Designing a nanobody against Streptococcus agalactiae gbs1446

A phenylalanine, set in a helix among glutamines and methionines, is our landmark on the UPF0342 protein gbs1446 from Streptococcus agalactiae serotype III. That protein is the target, and the binder is a nanobody of 126 residues. Every structure and every change in binding here is computed, not measured.

The target sequence: MANVYDLANELERAVRALPEYQAVLTAKAAIENDADAQVLWQDFLAAQSKVQEMMQSGQMPSQEEQDEMSKLGEKIESNDLLKVYFDHQQRLSVYMSDIEKIVFAPMQDLM

The starting nanobody: EVQLVESGGGLVQPGGSLRLSCAASGRTFSAGSMAWYRQAPGKGRELVAGILWGFLKLYADSVKGRFTISRDNAKNTLYLQMNSLRPEDTAVYYCAASTSLALGIGPIVERAYDYWGQGTLVTVSS

The predicted pose of the binder on its target:
């Protein structure tokens, strides 16, 4: 009988082999190899960090900060490489959500 | 504490339009992630559209080009403009918000959302 941990490791490897997973990896590499996309990626990460700090401290962004964030969002939404990345992440997330439901179904029976 | 109240649902013919509103009360959701989810009868909840971190808009493939998410920070209200409605859009639509920063990509992961509205029914039928 297969060990539950061996099956979990097999699942992890199978997820990495999914075309959906590989598509995210390819999109991430494309961003890393494009100077303009990489700048936007770093701006995205910095914006996430700033929002995280504001929420943890209970601060609200000023109107100017909101305008800057909105402009960044527009730039990200219009960049072809970042669009592809987020589209693939969305598709992978749906697949992962389906797997999660299967894996956790036994836990629902114990509620 | 955050409370979310959806409105704008109803019965509409295929090809029609509806605008959903989600009034939020409580503090500081404008910097967090907000999203619309929907649940059709007998199915799980699925993401429809989200605004990540207060600025990045994402849409499910099934609604791209037809639905538009927006937020009015002054009114603390999230909107979903639904155009070219199809029978498969029939579902209960839920507004969700996250004040947690541990999740990073809010609207992609359902369990990231701490606050949920009671839902508003949208029925698309001829």
């Amino acid at each position: 009988m297969a060990n539950v941990y061996d099956l979990a490791n097999e699942l992890e490897r199978a997820v990495r082999a999914l075309p959906e997973y590989q598509a995210v990896l390819t999109a991430k590499a494309a961003i890393e190899n494009d100077a303009d996309a990489q700048v936007l990626w770093q701006d995205f990460l910095a914006a996430q960090s700033k929002v995280q700090e504001m929420m943890q401290s209970g601060q609200m962004p000023s109107q100017e900060e909101q305008d800057e964030m909105s402009k960044l969002g527009e730039k990200i939404e219009s960049n072809d490489l970042l669009k592809v990345y987020f589209d693939h992440q969305q598709r992978l997330s749906v697949y992962m959500s389906d797997i999660e439901k299967i894996v956790f179904a036994p836990m629902q029976d114990l509620m | 504490e955050v409370q979310l109240v959806e409105s704008g649902g109803g019965l509409v013919q295929p090809g029609g339009s509806l605008r959903l509103s989600c009034a939020a009360s409580g503090r500081t959701f404008s910097a967090g992630s907000m999203a619309w989810y929907r649940q059709a009868p007998g199915k799980g909840r699925e993401l429809v559209a989200g605004i990540l971190w207060g600025f990045l808009k994402l849409y499910a493939d099934s609604v791209k080009g037809r639905f538009t998410i927006s937020r009015d920070n002054a009114k603390n209200t999230l909107y979903l403009q639904m155009n070219s409605l199809r029978p498969e859009d029939t579902a209960v639509y839920y507004c969700a918000a996250s004040t947690s920063l541990a999740l990073g990509i809010g609207p992609i992961v359902e369990r990231a959302y701490d606050y949920w509205g009671q839902g508003t029914l949208v029925t698309v039928s001829s």

Numbering runs sequentially along each chain and follows no antibody scheme. Each step edits the best design so far, which we call the current lead.

1. F55K+S98W is predicted to reduce affinity. The pair puts a charge in place of an aromatic ring in CDR2 and adds bulk to CDR3. Neither this variant nor the starting design can be placed reliably on the target, so contacts offer no explanation, and we keep the start.

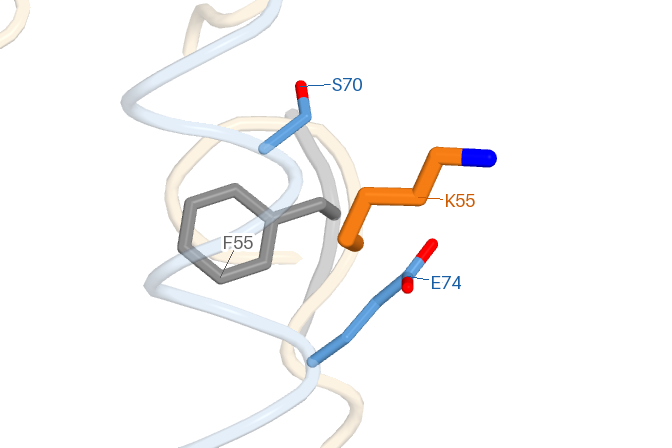
F55K near target S70 and E74, with the old binder laid onto the new pose, the old side chain gray, the new one orange and target residues blue. Each close-up shows one of several predicted models, with close polar atoms joined by dashes; the discussion ignores those that don't recur across predictions.

2. For this binder, S30M helps predicted binding. A credible pose now emerges, with the new methionine in CDR1 resting against M60 in a target loop. A longer, nonpolar side chain may help the binder settle at this stage. This variant becomes the current lead.

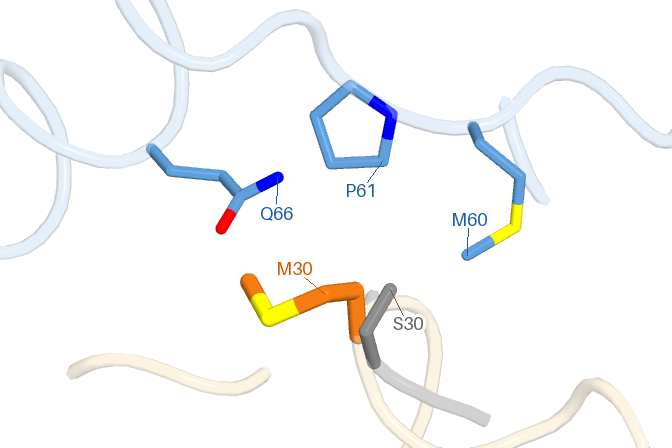
S30M beside target M60, P61 and Q66.

3. The W53N variant is expected to bind more weakly than the current lead. The tryptophan, in CDR2, lies against target Q48 and F44, our landmark. With asparagine the pose becomes uncertain, which suggests that this early design leans on the broad ring. We keep the tryptophan.

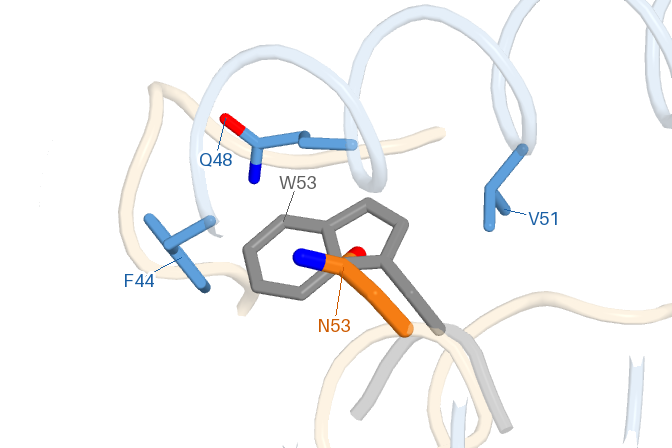
W53N with target F44, Q48 and V51.

4. W53T+K57F performs far worse than the current lead in the prediction. Before these CDR2 edits, binder W53 meets target F44 and Q48, and binder K57 touches target E77 and makes a backbone hydrogen bond with it. Afterward there is no dependable pose. We cannot divide the blame, and we drop both.

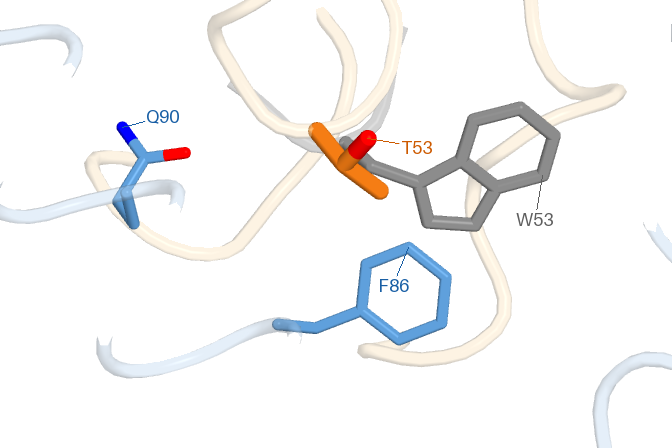
W53T near target F86 and Q90, with the old binder laid onto the new pose.

5. The K57N form is modelled on a par with the current lead. Asparagine preserves both the contact and the backbone hydrogen bond with target E77, so lysine's positive charge seems dispensable. With nothing gained overall, the lysine stays.

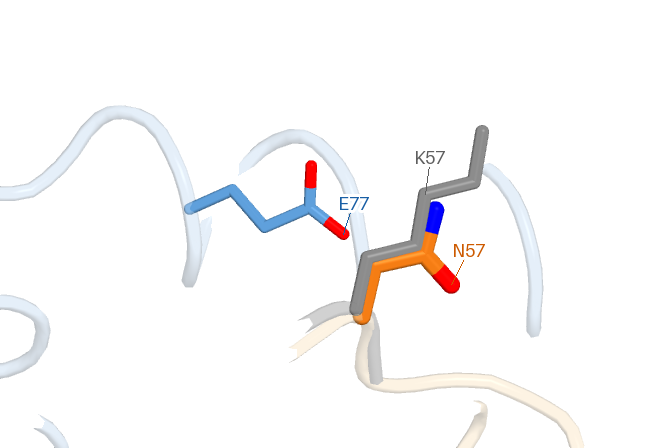
K57N next to target E77.

6. The thing to know about I105G+V109T is that it strengthens the predicted interaction. In CDR3, isoleucine's contact with target Q89 gives way to a glycine that only grazes F44, Q48, Y85 and Q89. Where valine just brushes target S93, threonine nestles against M96, S97 and E100 and hydrogen-bonds to E100. Binder E110 also gains a salt bridge, and binder R45 a backbone hydrogen bond, with target K101. This step alone cannot separate the edits, and both go forward.

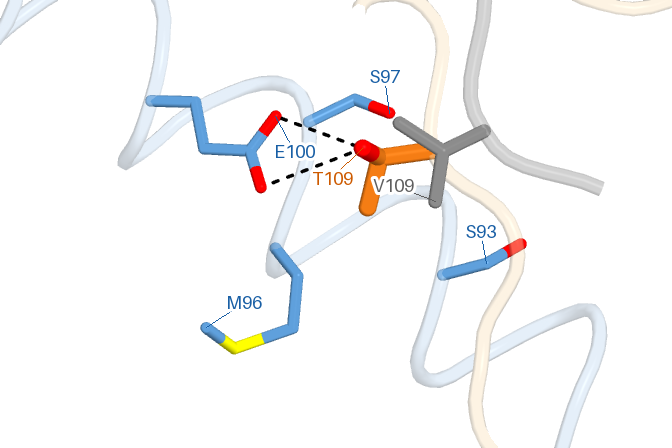
V109T among target S93, M96, S97 and E100.

7. T109H is computed to reduce affinity sharply. Histidine still hydrogen-bonds to target E100 and adds a backbone hydrogen bond with S93, but it loses M96, and binder R45 lets go of target K101. A hydrogen bond to E100 is apparently not enough, perhaps because the ring is too bulky here. Threonine stays.

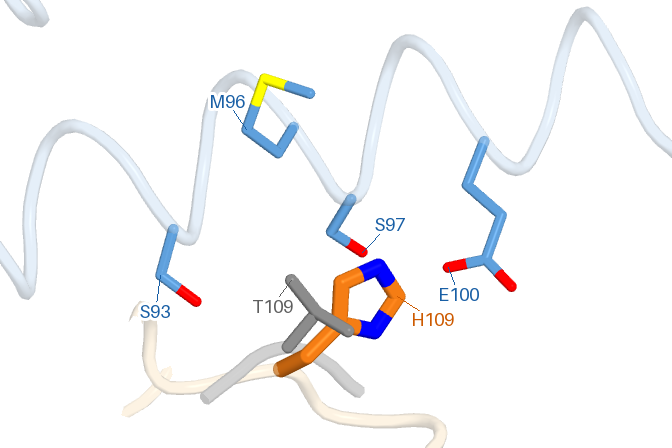
T109H with target S93, M96, S97 and E100.

8. For this binder, F55L hinders modelled binding. The CDR2 phenylalanine sits among target F44, A47, M69 and L72. Leucine holds F44 and M69 and reaches G73, but gives up A47 and L72. The flat ring probably fills this hydrophobic patch more completely, and we retain it.

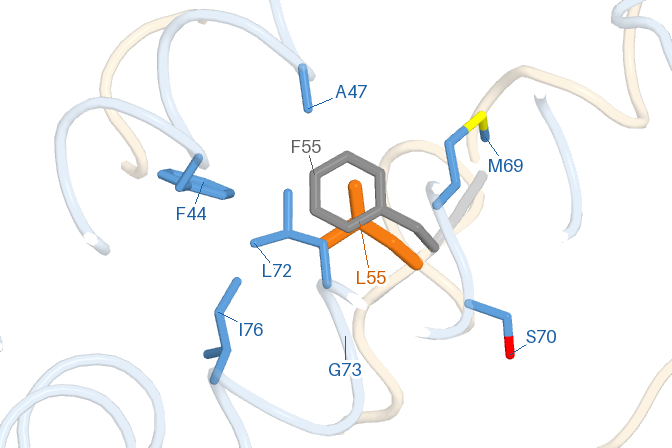
F55L amid target F44, A47, M69, L72 and G73.

9. The T109V variant is expected to bind far more weakly than the current lead. This reversal swaps a hydroxyl for a methyl, and the pose that holds threonine against target M96, S97 and E100 is no longer well defined. The two side chains are similar in size, so the hydroxyl's bond to E100 likely matters, at least alongside binder G105. We keep threonine.

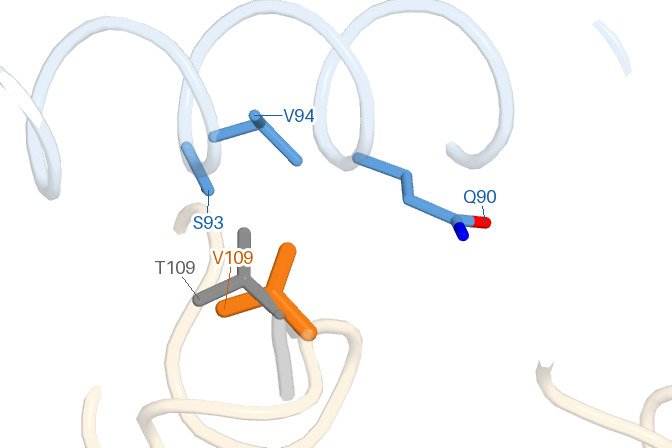
T109V near target Q90, S93 and V94, with the old binder laid onto the new pose.

10. W53N, tried again, performs about as well as the current lead in the prediction. Asparagine trades the ring's contacts with target F44 and Q48 for a hydrogen bond to Q48. The revised CDR3 may now steady the binder enough to tolerate what it cannot in step 3. The lead is unchanged.

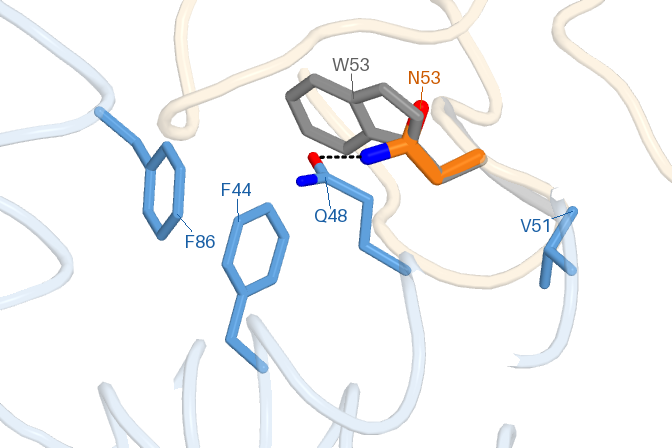
W53N with target F44, Q48, V51 and F86.

11. The E110W form is predicted to perform far worse than the current lead. This CDR3 glutamate makes a salt bridge with target K101 and a backbone hydrogen bond with S97. Tryptophan instead lies against target Q89 in a shifted pose, and the framework salt bridges from binder D61 and K64 to target R91 and D87 disappear. Lost charge, added bulk or both may dislodge the binder, and we discard the edit.

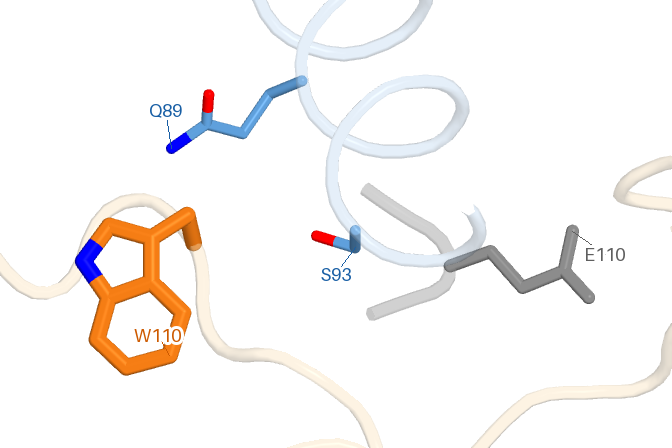
E110W near target Q89 and S93, with the old binder laid onto the new pose.

12. The thing to know about M30S is that it leaves the predicted interaction about the same. By now the methionine has no consistent partner, while serine touches target P61. Its early benefit seems to have faded since the CDR3 edits, though methionine remains in the lead.

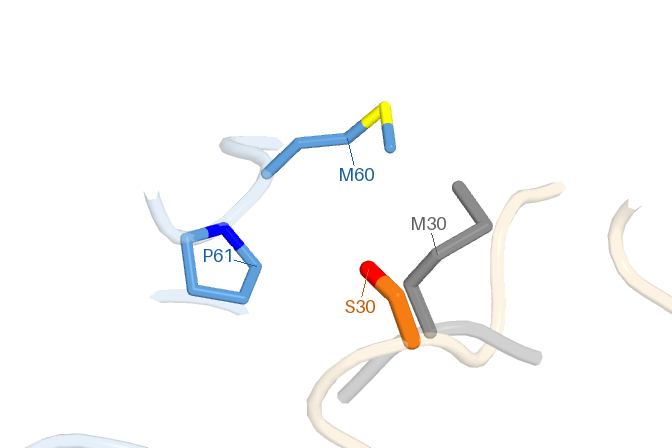
M30S beside target M60 and P61.

13. R27F+W53F lowers the computed affinity. In CDR1, arginine skims target G58, whereas phenylalanine finds no lasting contact. At binder position 53, the smaller ring still meets target F44 and Q48. Either edit could be responsible, and neither is kept.

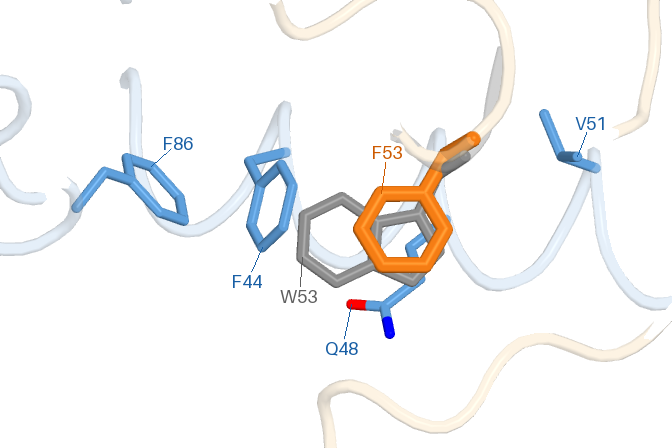
W53F with target F44, Q48, V51 and F86.

14. For this binder, A31L is predicted to help binding. The CDR1 alanine has no stable contact, but leucine reaches target M54, M55, M60 and P61, where a helix runs into a loop. Binder R27 also settles against M60. Covering this methionine-rich surface with a larger nonpolar side chain plausibly explains the gain, and the edit joins the current lead.

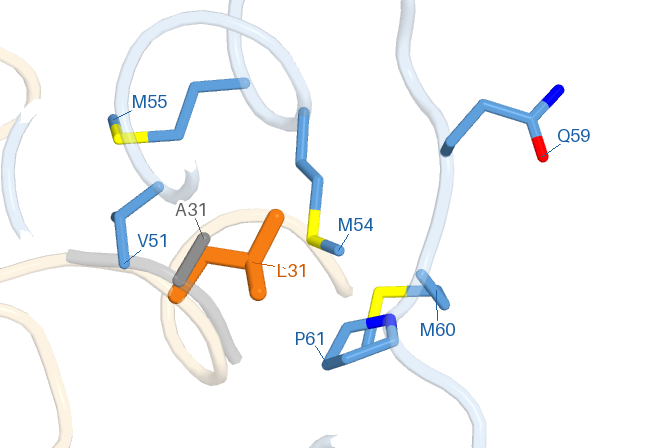
A31L among target M54, M55, M60 and P61.

15. The W53F variant, now on its own, is expected to show weaker binding than the current lead. Both rings touch target F44 and Q48, so the local contacts do not explain it. The cost may be indirect, since binder G105 loses its backbone hydrogen bonds with target Y85 and Q89. Tryptophan stays.

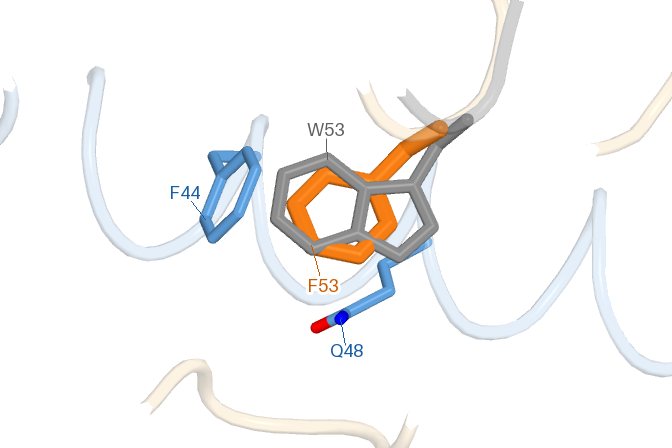
W53F against target F44 and Q48.

16. W53Y performs worse than the current lead in the prediction. Tyrosine keeps the contact with target F44 but loses Q48. Phenylalanine keeps both and also falls short, so an aromatic ring alone does not seem to reproduce tryptophan's fit. We set the edit aside.

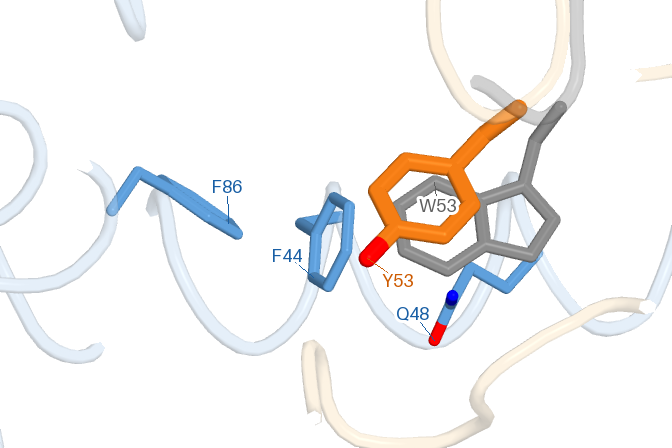
W53Y with target F44, Q48 and F86.

17. The F55L form, revisited, is modelled as far worse than the current lead. Leucine again holds target F44 and M69 while losing A47 and L72. The repeated loss supports the idea that this patch needs the ring's breadth, and phenylalanine stays.

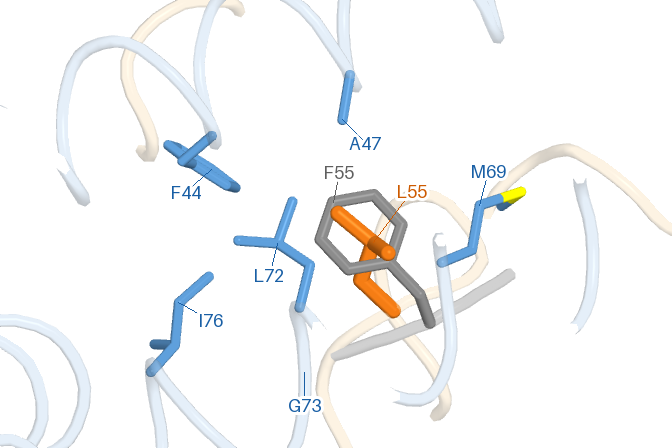
F55L amid target F44, A47, M69 and L72.

The best design overall is the one from step 14, carrying S30M+A31L+I105G+V109T. It is predicted to bind far better than the start, with moderate confidence in the modelled interface.

Its sequence: EVQLVESGGGLVQPGGSLRLSCAASGRTFMLGSMAWYRQAPGKGRELVAGILWGFLKLYADSVKGRFTISRDNAKNTLYLQMNSLRPEDTAVYYCAASTSLALGGGPITERAYDYWGQGTLVTVSS

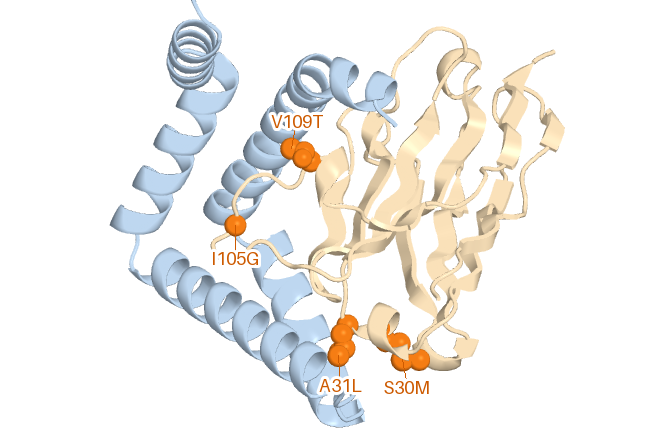
The whole final complex, with the target pale blue, the binder pale orange and the side chains that differ from the start as orange spheres.

So what does this target want? On its nonpolar surfaces, the predictions favor leucine at binder position 31, against target M54, M55, M60 and P61, and phenylalanine at binder position 55, among target F44, A47, M69 and L72. Tryptophan is the most dependable choice at binder position 53, over target F44 and Q48, although asparagine matches it in one background.

On the polar side, they favor a small hydroxyl-bearing residue, binder T109, facing target E100, and an acid, binder E110, facing target K101. Binder G105 offers backbone hydrogen bonds to target Y85 and Q89, though that edit is never tested alone. Binder positions 30 and 57 look more forgiving, the former once CDR3 is revised. The predictions argue against giving the binder leucine at 55, smaller aromatic rings at 53, valine or histidine at 109, or tryptophan at 110.